# Nanobody mutants against a bacterial enamine/imine deaminase

Target, bacterial enamine/imine deaminase: MIERIETGERSSKIVKHNGVVYLTGQVAEGDTIQEQVQTCLDKIDALLIQAGSSREQMLRVTVWLADMDDFAGLNEVWNAWVPTGHAPARACVNAKLARDVLKVEFMVDAAYE

Starting nanobody, numbered sequentially along the chain: QVQLQESGGGLVQAGGSLRLSCAASGYTFSLYNFAWYRQAPGKEREFVAAINIGGYTNYADSVKGRFTISRDNAKNTVYLQMNSLKPEDTAVYYCAAFRISESDVLFYWGQGTQVTVSS

Nothing was measured at the bench: all structures and effects on binding are computed predictions.

## 1. F98I/I100K

In the starting binder's CDR3, F98 lay against target A46 and I49, and I100 against target E6, L47 and Q50. The double substitution was predicted to be damaging, and the starting design remained the parent. The mutant could not be placed reliably on the target. Putting a charged lysine into a partly nonpolar site may have been costly, but its effect could not be separated from that of F98I.

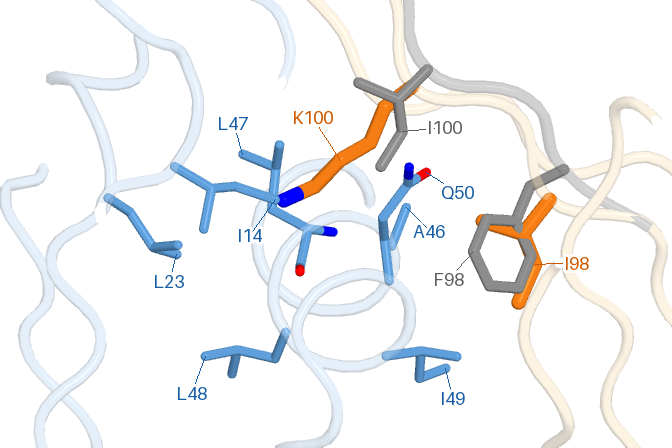
F98I/I100K laid onto the parent's pose near target A46, L47, I49 and Q50, with old side chains in gray, new ones in orange and target residues in blue. In every panel, a dashed line is a polar contact in that particular model; only those that persist from model to model count as bonds in the text.

## 2. T28S/A35M/F98A

In CDR1, T28 had no lasting contact and A35 only grazed target I49, while F98 in CDR3 rested on target A46 and I49. This combination was predicted to be strongly advantageous and became the parent.

Neither S28 nor M35 held a steady contact. A98 still touched target A46, and framework R45 gained a salt bridge to target D42. Removing the bulky ring may have let the binder settle better against the target helix, although none of the three substitutions was tested alone.

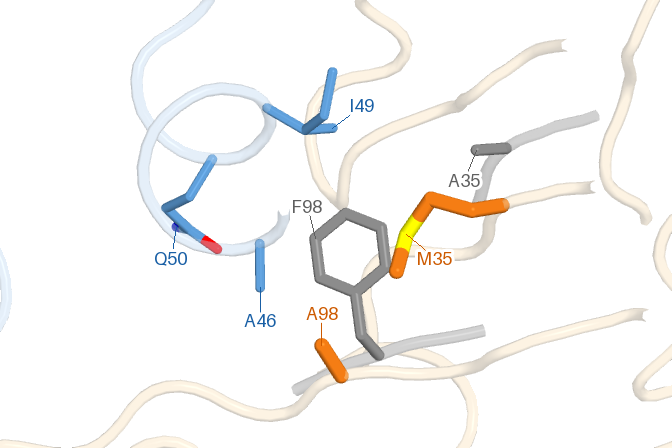
F98A and A35M beside target A46, I49 and Q50.

## 3. V105W/F107H

V105 in CDR3 contacted target K43 and L47, and nearby F107 covered target D42 and A46. Replacing both was predicted to be severely damaging, so the parent was kept. No dependable binding pose emerged. Tryptophan may have been too large for the valine's space, or histidine too polar to sit over the target's alanine.

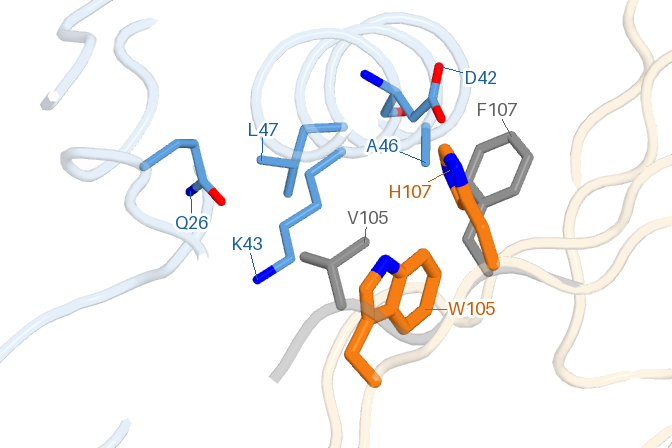
V105W/F107H overlaid on the parent's pose, with target D42, K43, A46 and L47.

## 4. G54D/I100M/D104T

G54 in CDR2 made no consistent contact. In CDR3, I100 nestled among target E6, K13, A46, L47 and Q50, and D104 formed a salt bridge with target K43. The set was predicted to be highly damaging and was dropped. The modelled complex was too uncertain to assign contacts. A flexible methionine might fill the site less well than a branched isoleucine, but the other substitutions could also have contributed.

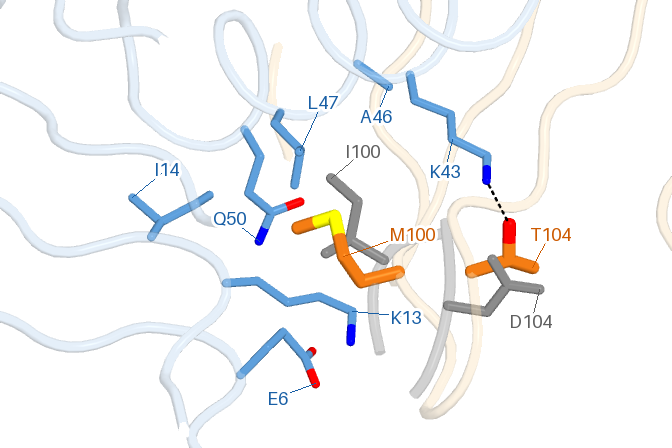
I100M and D104T among target E6, K13, K43, A46, L47 and Q50.

## 5. Y56L/D104L

Y56 in CDR2 lay on target G52 and hydrogen-bonded to the backbone of G52 and S53, while binder D104 paired with target K43. A strongly damaging effect was predicted, and the parent stood. The mutant had no convincing placement. Leucine could make neither set of polar contacts, so losing both at once was a possible cause, without showing that either was needed individually.

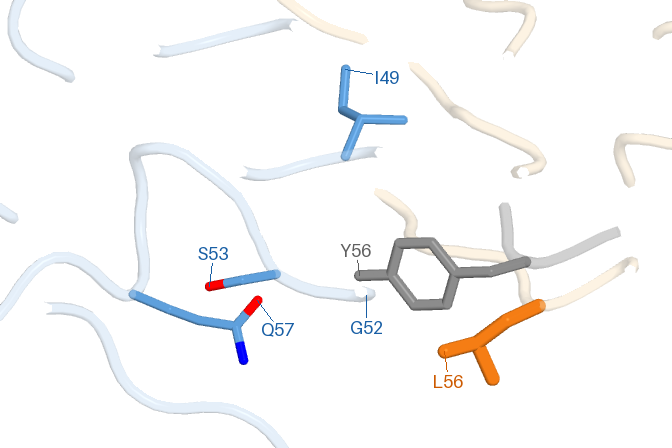
Y56L near target I49, G52, S53 and Q57.

## 6. I53L/Y56V

Within CDR2, I53 only brushed target Q50, and Y56 hydrogen-bonded to the target loop at G52 and S53. The pair was predicted to be tolerated, with essentially no change, and the parent was retained.

L53 now leaned on target Q50, V56 had no stable contact, and binder N52 lost its hydrogen bond to the Q50 backbone. Either the new packing offset these losses or the lost contacts had contributed little.

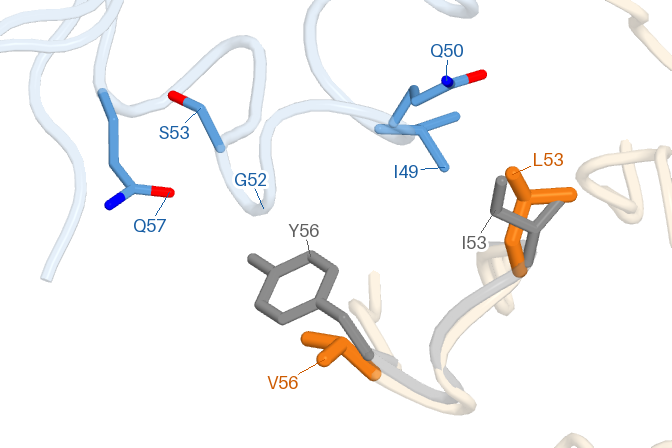
I53L/Y56V with target I49, Q50, G52 and S53.

## 7. Y56S

Binder Y56, the partner of target G52 and S53, was changed alone. Serine was predicted to be tolerated, about level with the parent, and was not carried forward. It made no lasting contact, and binder N52 again lost its bond to the backbone of target Q50. The tyrosine therefore seemed dispensable in this parent, perhaps because water can readily replace hydrogen bonds to a surface loop.

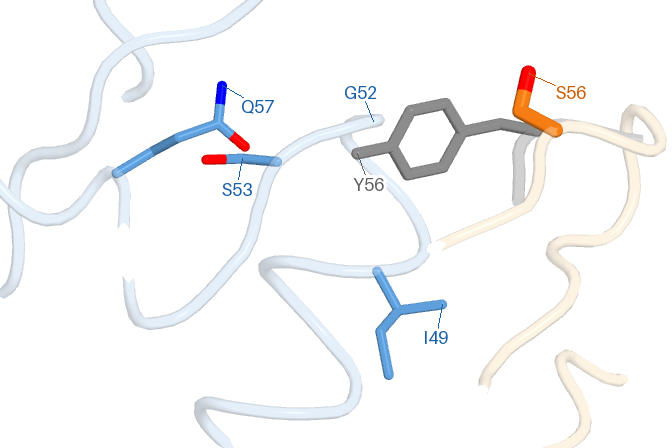
Y56S beside target I49, G52, S53 and Q57.

## 8. A50S/Y56V/F107L

A50 in CDR2 touched target I49, binder Y56 met target G52 and S53, and binder F107 lay over target D42 and A46. Together the substitutions were predicted to be severely damaging, leaving the parent in place. No trustworthy pose was obtained. Since Y56V had been tolerated in mutant 6, suspicion fell on the serine hydroxyl next to nonpolar target I49, or on disturbing three contact points at once.

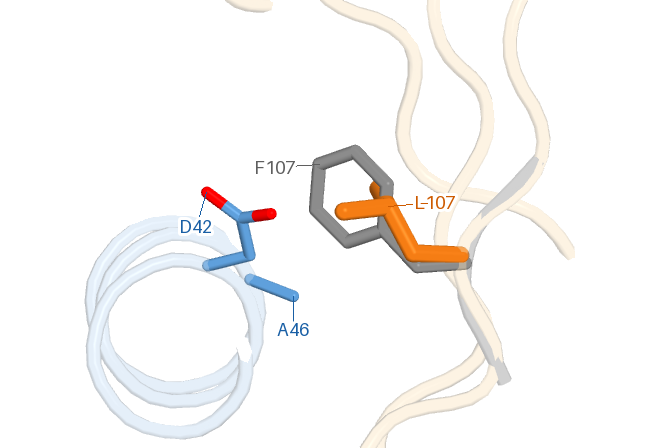
F107L superimposed on the parent's pose, next to target D42 and A46.

## 9. I100L/F107I

Binder I100 reached target E6, K13, A46, L47 and Q50, and binder F107 contacted target D42 and A46. The exchange was predicted to be highly damaging and was discarded. The mutant's position on the target was unresolved. Both sites stayed hydrophobic, which suggested that side-chain shape mattered at one or both: even leucine and isoleucine branch at different carbons and fill space differently.

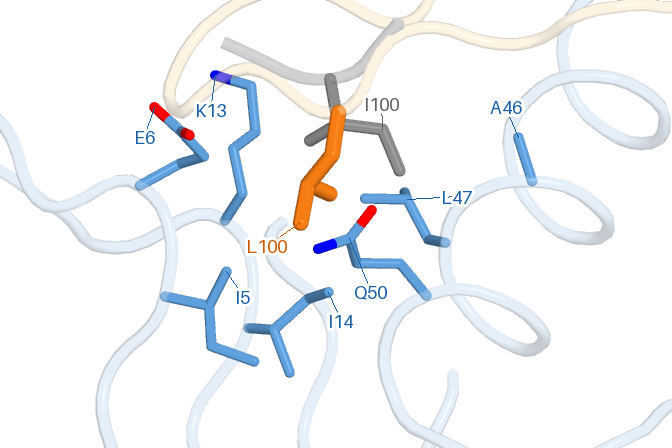
I100L laid onto the parent's pose among target E6, K13, A46, L47 and Q50.

## 10. A50M

The methyl group of binder A50 sat against target I49. Methionine was predicted to be tolerated, with no net gain, so the parent did not change.

M50 kept the I49 contact. Binder F47 gained packing with target I49, V105 reached target K13, and W109 hydrogen-bonded to target D42. In exchange, the binder lost N33's packing on target Q50, R45's salt bridge to target D42 and N52's bond to the target I49 backbone. The interface apparently accommodated the longer nonpolar side chain by trading contacts of similar worth.

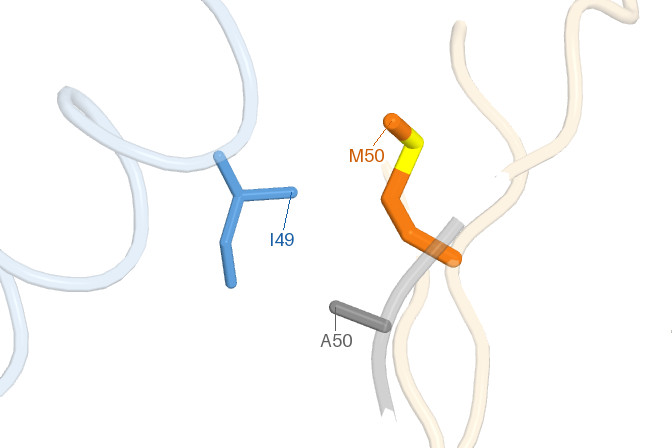
A50M next to target I49.

## 11. Y56S/D104T/F107L

In the parent, Y56 bonded to target G52 and S53, D104 paired with target K43, and F107 rested on target D42 and A46. The triple substitution was predicted to be strongly damaging and was not kept.

S56 had no steady partner, T104 only grazed target K13, and L107 lay against target D42 and K43. Y56S alone had been neutral, so the cost presumably came from the two CDR3 substitutions in this background, or from combining them with the loss of the tyrosine.

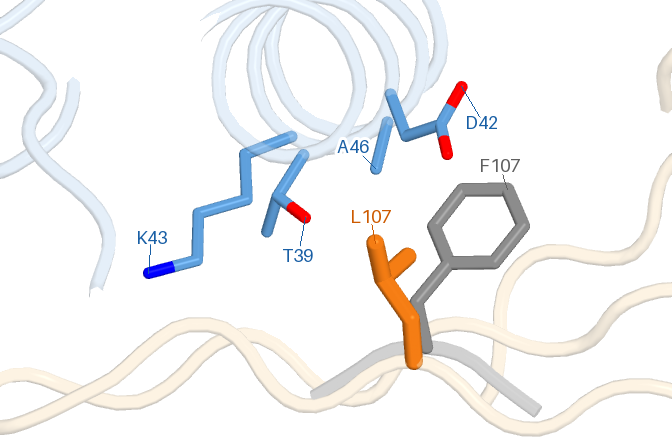
F107L with target T39, D42, K43 and A46.

## 12. A50D

This substitution again concerned binder A50, the neighbour of target I49. Aspartate was predicted to be severely damaging, and alanine stayed. The model gave no reliable complex. Because the larger methionine had been tolerated, charge was a likelier cause than size: a carboxylate pressed against isoleucine would shed water without gaining a polar partner.

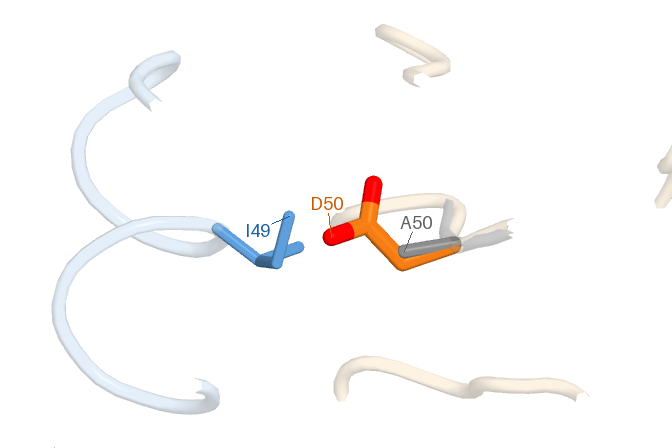
A50D overlaid on the parent's pose beside target I49.

## 13. N33H/N52R/E102K

N33 in CDR1 touched and hydrogen-bonded to target Q50. N52 in CDR2 lay on target I49 and bonded to the backbone of I49 and Q50. E102 in CDR3 made backbone hydrogen bonds to target E6 and K13 and touched G8. The changes were predicted to be highly damaging, and the parent was retained.

No pose was firm enough to interpret. Arginine may have crowded the end of the target helix, or lysine may have been repelled by target K13, but the individual effects were unknown.

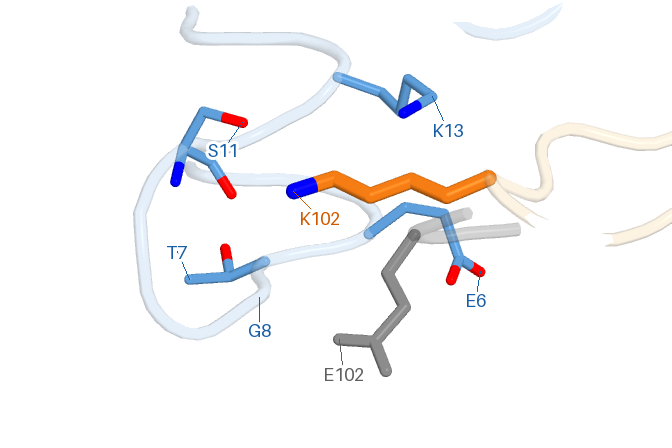
E102K laid onto the parent's pose near target E6, T7, G8 and K13.

## 14. D104Q/V105I

Binder D104 formed the salt bridge to target K43, and its neighbour V105 contacted target K43 and L47. This pair was predicted to be damaging and was set aside. Q104 merely brushed target K13, while I105 kept the valine's contacts and added K13. The extra packing may not have repaid the lost charge pair in this parent, or the larger side chain may have nudged CDR3 out of position.

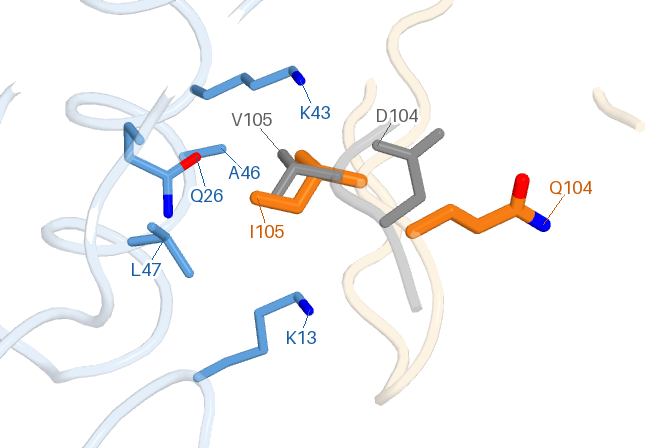
D104Q/V105I among target K13, K43, A46 and L47.

## 15. D104Q/F107I

Both binder residues faced the target helix, D104 at K43 and F107 at D42 and A46. The prediction was of a strongly damaging effect, so the parent stayed. The mutant could not be docked with confidence. F107I had also appeared in mutant 9, hinting that branching close to the backbone suited this position poorly, though in both cases another substitution accompanied it.

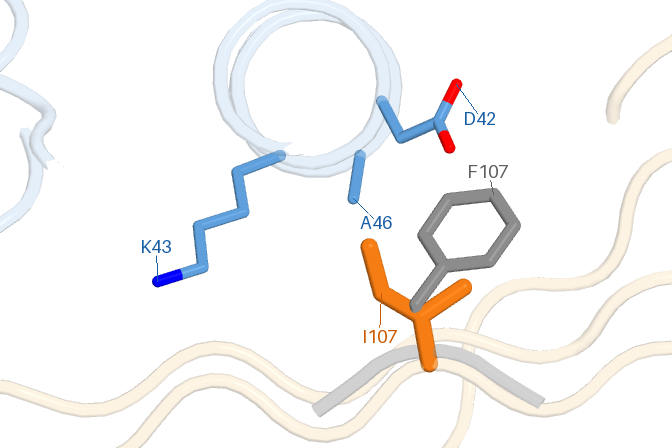
F107I superimposed on the parent's pose, with target D42, K43 and A46.

## 16. N33L

N33 in CDR1 lay against target Q50 and hydrogen-bonded to it. Leucine was predicted to be strongly advantageous, and this mutant became the parent.

L33 contacted target A46 instead. In CDR2, N52 gained packing with target Q50, I53 gained a backbone hydrogen bond to it, and Y56 reached target I49. As a single substitution, N33L accounted for the predicted gain. A nonpolar side chain probably suited the helix face around A46 better, while leaving Q50 available to CDR2.

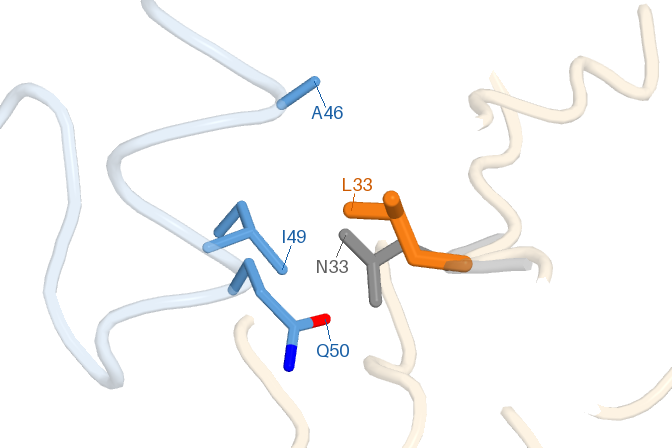
N33L beside target A46, I49 and Q50.

## 17. D104T/F107L

In the new parent, D104 still paired with target K43, and F107 still covered target D42 and A46. The two substitutions were predicted to be advantageous and were carried forward.

T104 gave up the salt bridge and only grazed target K13, while L107 lay on target D42 and K43. Binder M35 gained contact with target A46, and binder E102 added packing against target E6 and T7. The same pair had been part of the strongly damaging mutant 11, where T104 and L107 made the same contacts, so those contacts did not explain the reversal. Having L33, keeping Y56, or both may have allowed the binder to reseat favorably.

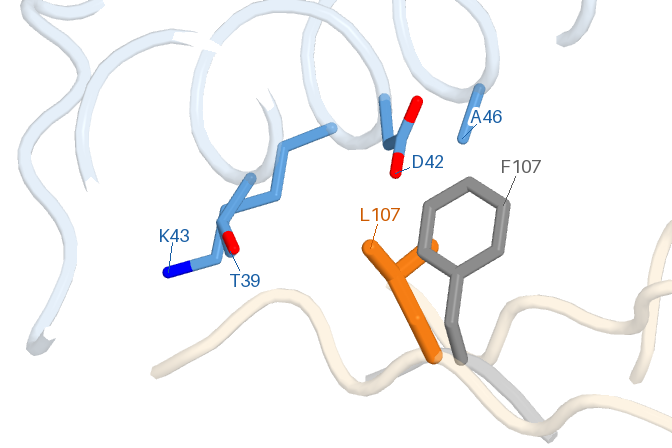
F107L near target T39, D42, K43 and A46.

## The resulting design

Mutant 17 ranked best overall, carrying T28S/N33L/A35M/F98A/D104T/F107L. Together these substitutions were predicted to be strongly advantageous over the start, and the interface was modelled with confidence.

Final sequence: QVQLQESGGGLVQAGGSLRLSCAASGYSFSLYLFMWYRQAPGKEREFVAAINIGGYTNYADSVKGRFTISRDNAKNTVYLQMNSLKPEDTAVYYCAAARISESTVLLYWGQGTQVTVSS

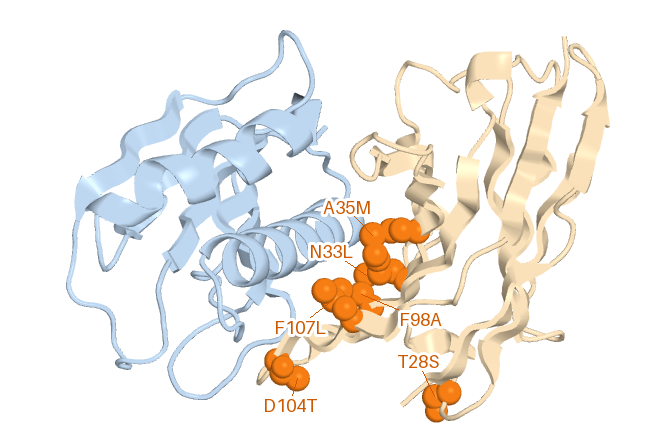
The whole final complex, with the target in pale blue, the binder in pale orange and side chains that differ from the start as orange spheres.

## What the predictions favor for this target

The predictions favored covering the target helix from D42 to Q50, especially A46, L47 and I49, with small or medium nonpolar side chains. The binder did this with L33, M35, A50, I100, V105 and L107, and had alanine in place of the ring at 98. Leucine at 33 was the only gain isolated to one substitution. Position 50 accepted alanine or methionine.

Polar contacts bordered this patch. Framework R45 and Y37 met target D42 and D45, respectively. Binder N52 and Y56 bonded to the target backbone at the helix end and following loop, and binder E102 made backbone bonds to target E6 and K13. Not every polar contact appeared necessary: Y56 could be replaced alone in an earlier parent, and the salt bridge to target K43 could be given up through D104T/F107L when L33 and Y56 were present.

The clearest thing to avoid was a negative charge at binder position 50. The predictions also disfavored every mutant that replaced I100, enlarged V105, put isoleucine or histidine at 107, or placed positive charges at 52 and 102, though all of these were tested only in combinations.